The target is phosphoribosyl-ATP pyrophosphatase from Dechloromonas aromatica: MSTHDILHRLSETLASRRHADPEKSYTAKLFSEGPDSILKKIGEECAELIMAAKDGKRLNIVWESTDVIYHVLVLLAFYGLSIEDVSQEMRRREGISGIDEKASRGTK

The starting design is a 78-residue minibinder: SLGGETPSELVERVVQLRLLEHAYRQLKADHKAAVPSLSPAKAARQERLIRQIPAAFKNGAPVPEIARLVQELIDAMQ

Predicted structure:
């Protein structure tokens, strides 16, 4: 099982909780309260990542990066998005960079 | 290395374990919220998985085994 597979499965699970009963799902309750608690967690984990980066401890940097990514998945799900939307945007940017690369070779 | 993990493999394992830990914590909280409305059979199945997953983490189970248990809990809650 790849990290990519885990991210997609988590994204799907979070998305399914968007429509769940808030009285029967903590995740649905979190979503029903609006985005502020999710946004706060993202800010907190970003601060932890910055501190881990300043310490230079590689596994702590990986750990805090993962926490940021997880809470971004939660935020995406809150807005009805998933990791797939991010992946599509990254592929779009990669295609644009490839086109730009071809154009720059043509100007020489 | 002498049968050990490469640095890249260690990084991937740390990422995977941390993502699965986040998933587990959310699923456990969802279970707790749902218990009053669950049948005894459903509650018992979810409670077994909720005990198994942290034990697997503590015992150093392979990522695929932990991922399978987390997926079983996801399925049990649908």
């Amino acid at each position: 099982m790849s990290t990519h597979d885990i991210l997609h499965r988590l994204s799907e699970t979070l998305a399914s909780r968007r429509h769940a009963d808030p009285e029967k799902s903590y995740t649905a309750k979190l979503f029903s309260e609006g985005p502020d608690s999710i946004l706060k967690k993202i800010g907190e984990e970003c601060a932890e990542l910055i501190m881990a980066a300043k310490d230079g401890k590689r596994l702590n940097i990986v750990w805090e990066s993962t926490d940021v990514i997880y809470h971004v998945l939660v935020l995406l799900a809150f807005y009805g998005l998933s990791i797939e939307d991010v992946s599509q945007e990254m592929r779009r940017r990669e295609g644009i960079s490839g086109i730009d690369e071809k154009a720059s070779r043509g100007t020489k | 290395s002498l049968g050990g993990e490469t640095p890249s493999e260690l990084v991937e394992r740390v990422v995977q374990l941390r993502l699965l830990e986040h998933a587990y914590r959310q699923l456990k909280a969802d279970h707790k919220a749902a218990v009053p409305s669950l049948s005894p059979a459903k509650a018992a199945r979810q409670e077994r998985l909720i005990r198994q997953i942290p034990a697997a983490f503590k015992n150093g189970a392979p990522v695929p085994e932990i991922a399978r248990l987390v997926q079983e809990l996801i399925d049990a809650m649908q």

The site is a mostly helical surface. Target I6, L7, L10, L59, V62 and W63 offer nonpolar patches, R17 and D67 supply charges, and a loop runs through E23 to S25. The binder lays helix 1 across this surface, with a few more contacts from helix 3. All complexes here are computer models, so both structures and binding outcomes are predicted rather than measured. Each mutant is made from the running best binder and compared with it.

## M77Q

Binder M77, on helix 3, only grazes target R17. The mutant ranks better and becomes the running best. Q77 hydrogen-bonds to that arginine, probably because its amide oxygen is a better acceptor than methionine's sulfur.

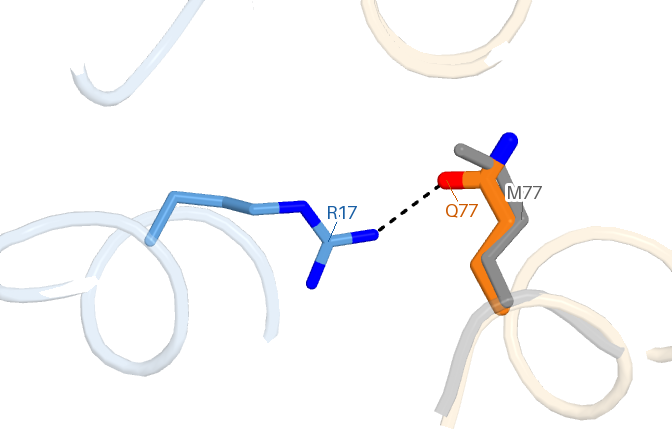
M77Q beside target R17, with the old side chain gray, the new one orange and target residues blue. Dashes in these pictures mark polar contacts in a single prediction; the discussion ignores those that don't recur across predictions.

## V11W

On helix 1, binder V11 rests against target V62. Tryptophan ranks far worse. It reaches target R58 and L59 as well as V62, but the extra contact may come at the price of crowding a spot sized for valine.

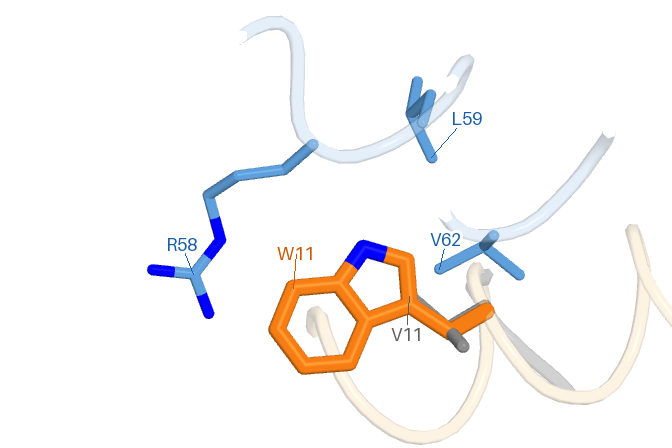
V11W with target R58, L59 and V62.

## Q16D

Binder Q16 hydrogen-bonds to target T3 and the M1 backbone, and lies against T3 and I6. This mutant ranks far worse. Aspartate keeps the target T3 and I6 contacts but loses the backbone bond, plausibly because it is shorter and its side chain cannot donate a hydrogen bond.

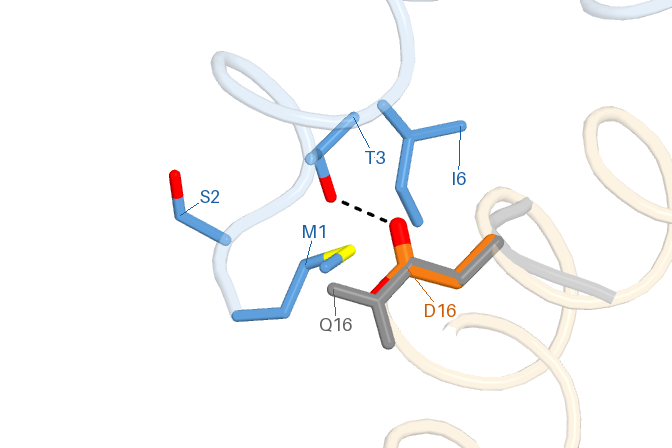
Q16D with target M1, S2, T3 and I6.

## Q46E

Binder Q46 sits on helix 2, with no lasting target contact. The ranking is essentially unchanged, so glutamine stays. Glutamate finds no partner on the target either, which probably explains why the added charge matters little.

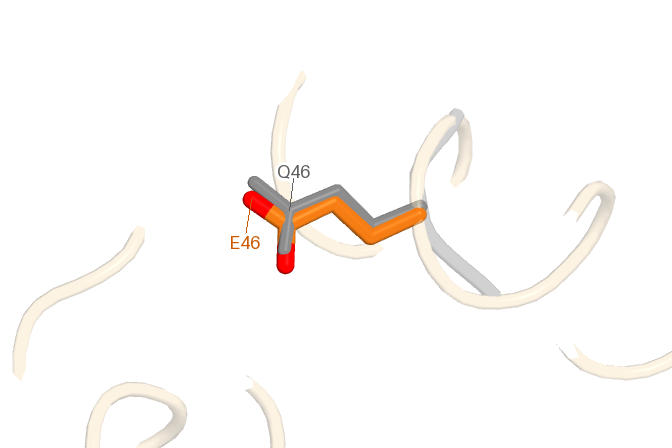
Q46E, with no target residue near enough to draw.

## A34L

Binder A34, late in helix 1, brushes target K24. With leucine, the design ranks far worse. L34 presses against that lysine, while binder S37 loses its contact there and binder Q26 stops packing against target T27. The added bulk may shift this end of the helix.

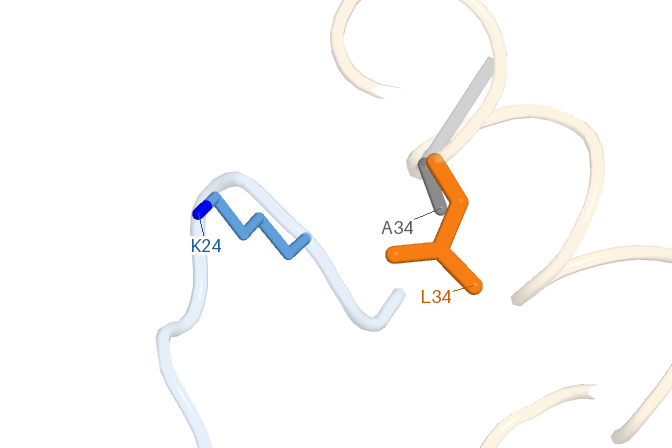
A34L beside target K24.

## H22N

Binder H22 hydrogen-bonds to target D67 and leans on target Y70. Asparagine ranks worse. Both contacts survive, though binder D30 no longer packs against target S25. The histidine ring may fill the space beside the tyrosine better than a small amide does.

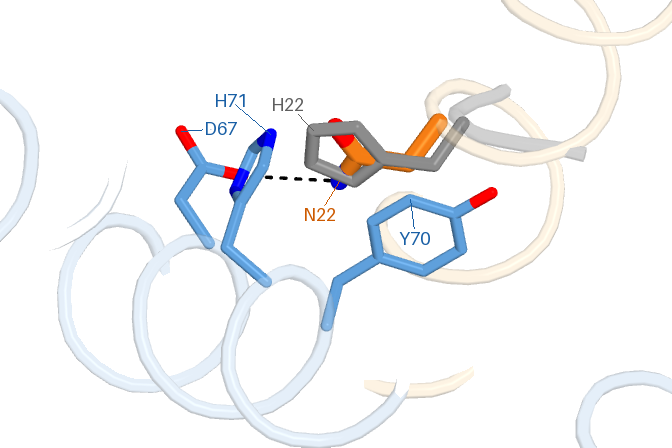
H22N with target D67, Y70 and H71.

## L19M

Binder L19 nestles among target I6, L7, L10 and T66. The mutant ranks far worse. Its binding arrangement cannot be modeled reliably, so the new contacts are unknown. One possibility is that this nonpolar patch suits branched leucine better than the longer, more flexible methionine.

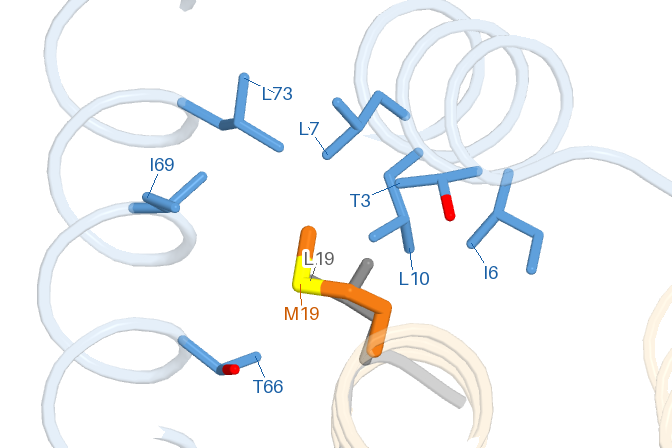
L19M with nearby target residues, including I6, L7, L10 and T66.

## E12D

In the running best, binder E12 makes only glancing contact with target S2 and T3. Shortening it to aspartate ranks worse. Just a faint contact with target T3 remains, and since the charge is unchanged, reach or aspartate's poorer fit in helices may be responsible.

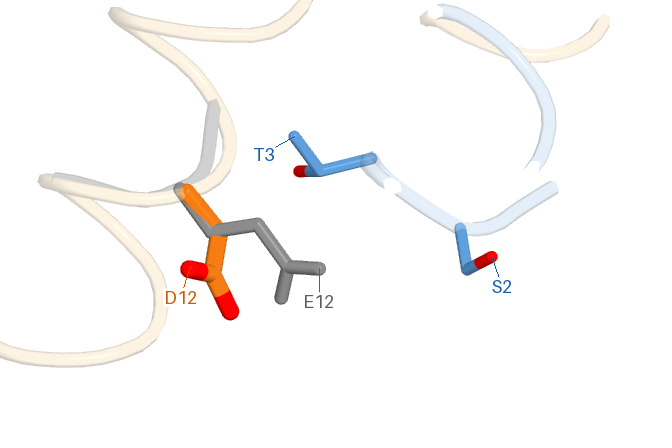
E12D beside target S2 and T3.

## L27G

Binder L27 lies at the fringe of target T13 and R17. Glycine ranks far worse, and the complex has no dependable model. Such light contacts hardly explain the drop, but glycine could loosen helix 1 or remove packing within the binder.

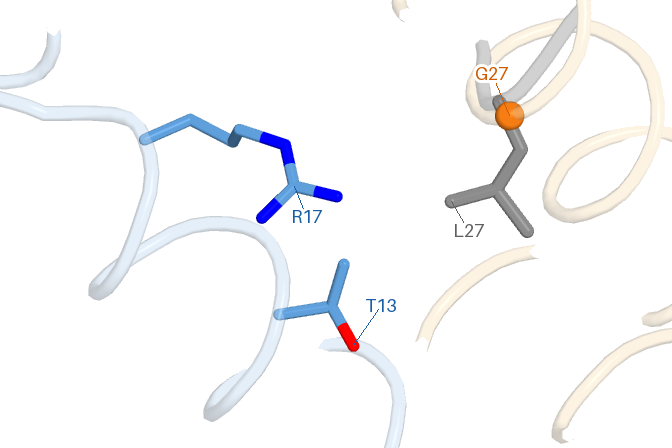
L27G laid onto the earlier design's pose, with target T13 and R17.

## G3P

Binder G3, in the N-terminal loop, has no persistent contact with the target. Proline ranks better and joins M77Q in the running best. It makes no stable contact either, so the interface offers no explanation, although a stiffer loop might help.

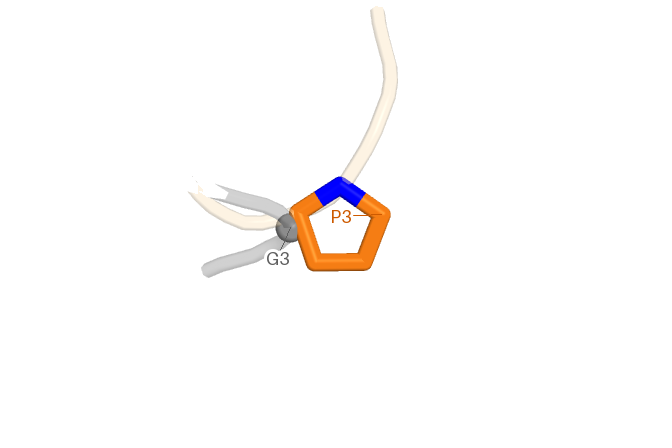
G3P, with no target residue close enough to show.

## L19M with P3 present

The same mutation is now made in the updated binder, where L19 still contacts target I6, L7, L10 and T66. Again it ranks far worse. This time methionine can be placed: it keeps those partners and adds target I69 and Y70, while binder I74 loses target T13. Shape seems to matter more here than reaching additional neighbors.

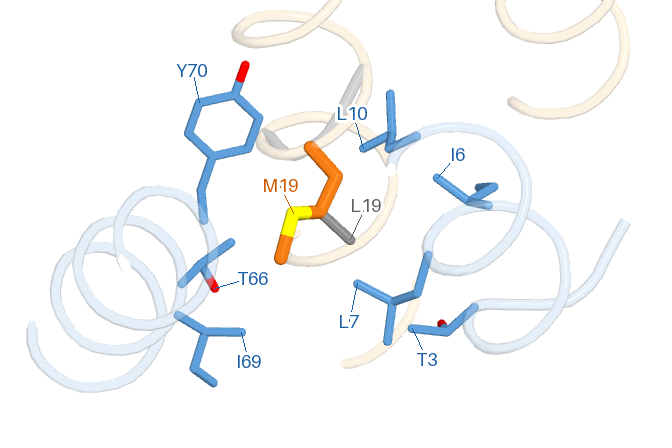
L19M among target T3, I6, L7, L10, T66, I69 and Y70.

## A34Q

Binder A34 has just its marginal contact with target K24. The glutamine mutant ranks worse. Like leucine, it settles against the lysine while binder S37 loses that contact. Seeing this with both polar and nonpolar replacements suggests that size is the problem.

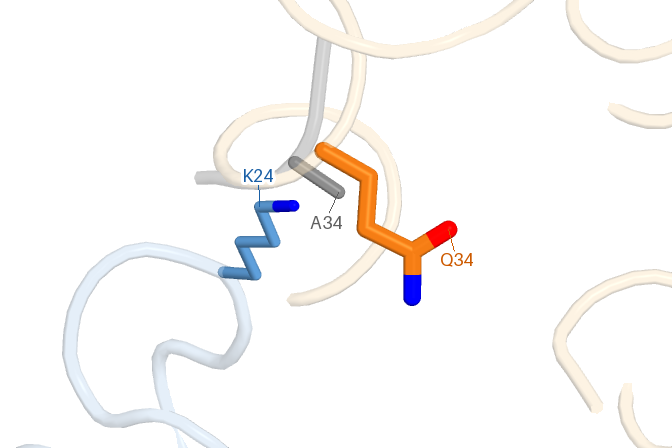
A34Q next to target K24.

## Q26M

Binder Q26 hydrogen-bonds to target T27 and Y70 and also packs against T27. Methionine ranks better and is carried forward with G3P+M77Q. It trades the hydrogen bonds for packing against target T13, L14 and T27. Elsewhere, binder A33 gains target Y26 and binder L19 loses target L10. The surroundings are apparently nonpolar enough to favor methionine over an amide that must shed water to enter.

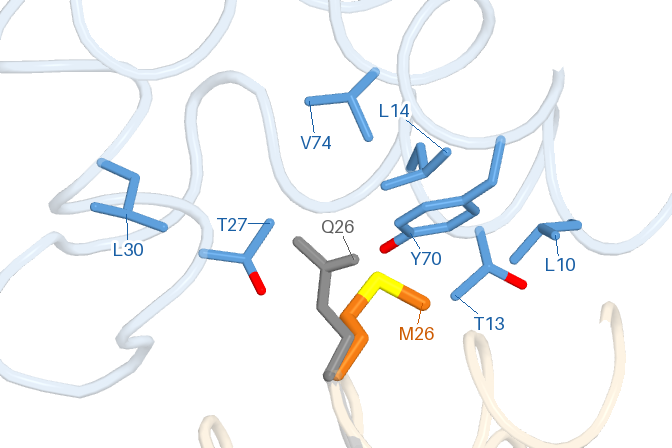
Q26M with surrounding target residues, including T13, L14, T27 and Y70.

## I74M

On helix 3, binder I74 sits against target T13. The mutant ranks about level with the running best, and isoleucine is retained. Methionine makes the same contact, suggesting that either nonpolar shape will do.

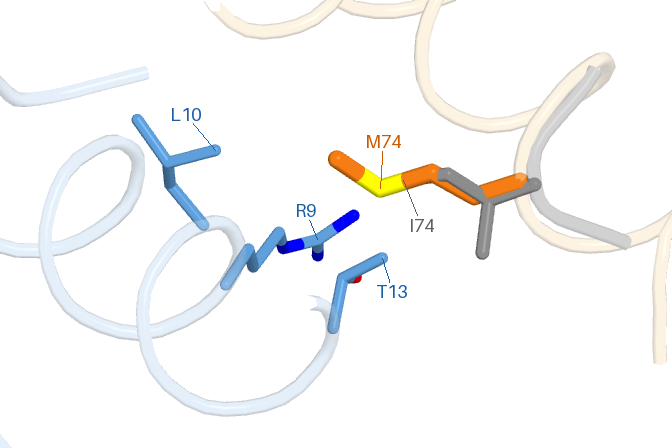
I74M with target R9, L10 and T13.

## D30P

Binder D30 forms a salt bridge with target R17, packs against target S25, and hydrogen-bonds to target S25, T27 and the backbone of Y26 and T27. Proline ranks far worse. That network gives way to packing against target E23 and K24, and binder A29 and A33 lose contacts around target S25 and Y26. Losing the carboxylate is a likely cause, and proline may also distort the helix.

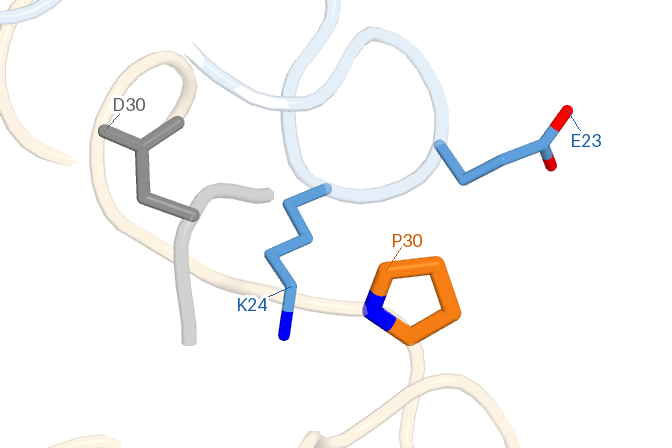
D30P with target E23 and K24, the old binder laid onto the new pose.

## E12Y

In the current running best, binder E12 hydrogen-bonds to target T3. With tyrosine, the design ranks worse. Y12 lies against that threonine and bonds to its backbone. Since aspartate also fell short, glutamate's combination of length and charge may be what suits this spot.

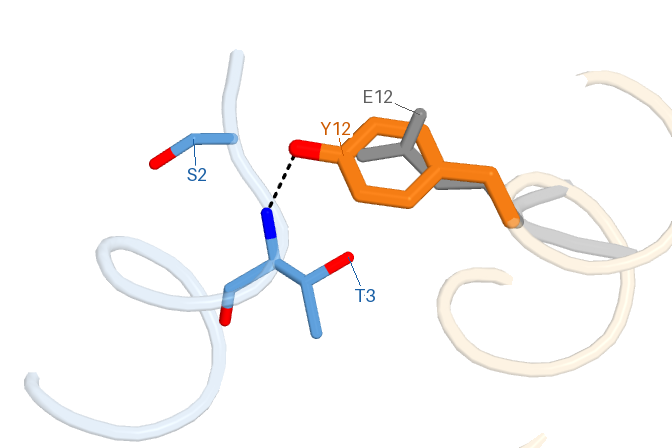
E12Y beside target S2 and T3.

## S37W

Binder S37 touches target K24 at the end of helix 1. Tryptophan leaves the ranking much as it was, so serine stays. The ring contacts both target E23 and K24, perhaps at an edge exposed enough to accept bulk without rewarding it.

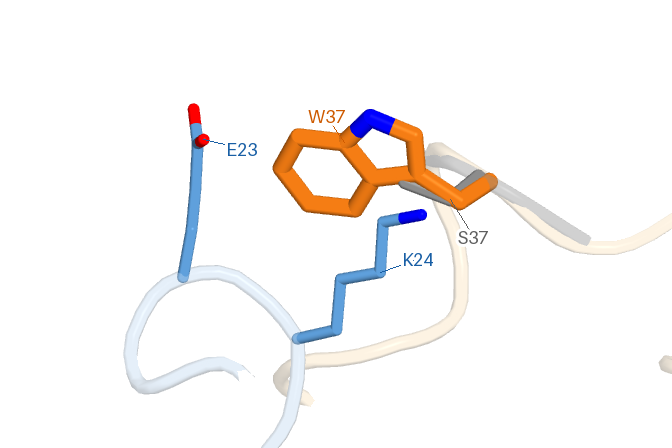
S37W with target E23 and K24.

## What this target wants

The overall best is G3P+Q26M+M77Q, which ranks far better than the start and has a confidently predicted interface: SLPGETPSELVERVVQLRLLEHAYRMLKADHKAAVPSLSPAKAARQERLIRQIPAAFKNGAPVPEIARLVQELIDAQQ

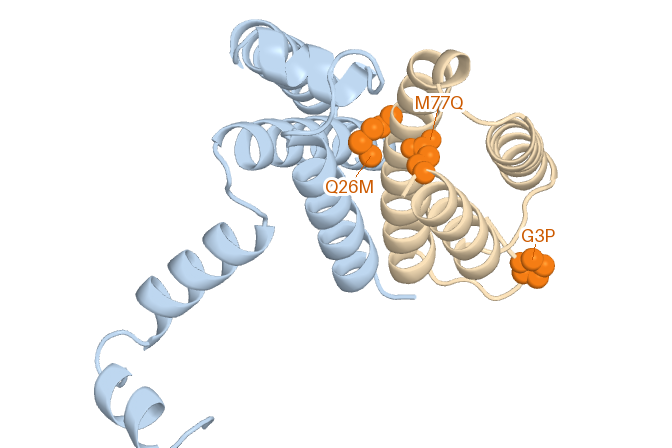
The final complex, with the target pale blue, the binder pale orange and side chains that differ from the start as orange spheres.

The predictions favor an interface carried by binder helix 1, with closely sized nonpolar side chains: valine at 11 against target V62, leucine at 19 against target I6, L7 and T66, and methionine at 26 against target T13, L14 and T27.

They also favor polar groups with suitable reach. Binder E12 and Q16 meet the target's N-terminus, H22 meets target D67, and D30 ties target R17 to the S25 to T27 stretch. From helix 3, binder Q77 gives that arginine another partner. Proline at binder position 3 and leucine at 27 are preferred to glycine despite little or no target contact.

The changes to avoid, according to these models, are extra bulk at binder positions 11 and 34, methionine at 19, shorter polar residues at 12, 16 and 22, tyrosine at 12, and helix breakers at 27 and 30. Binder positions 37, 46 and 74 tolerate the substitutions tried.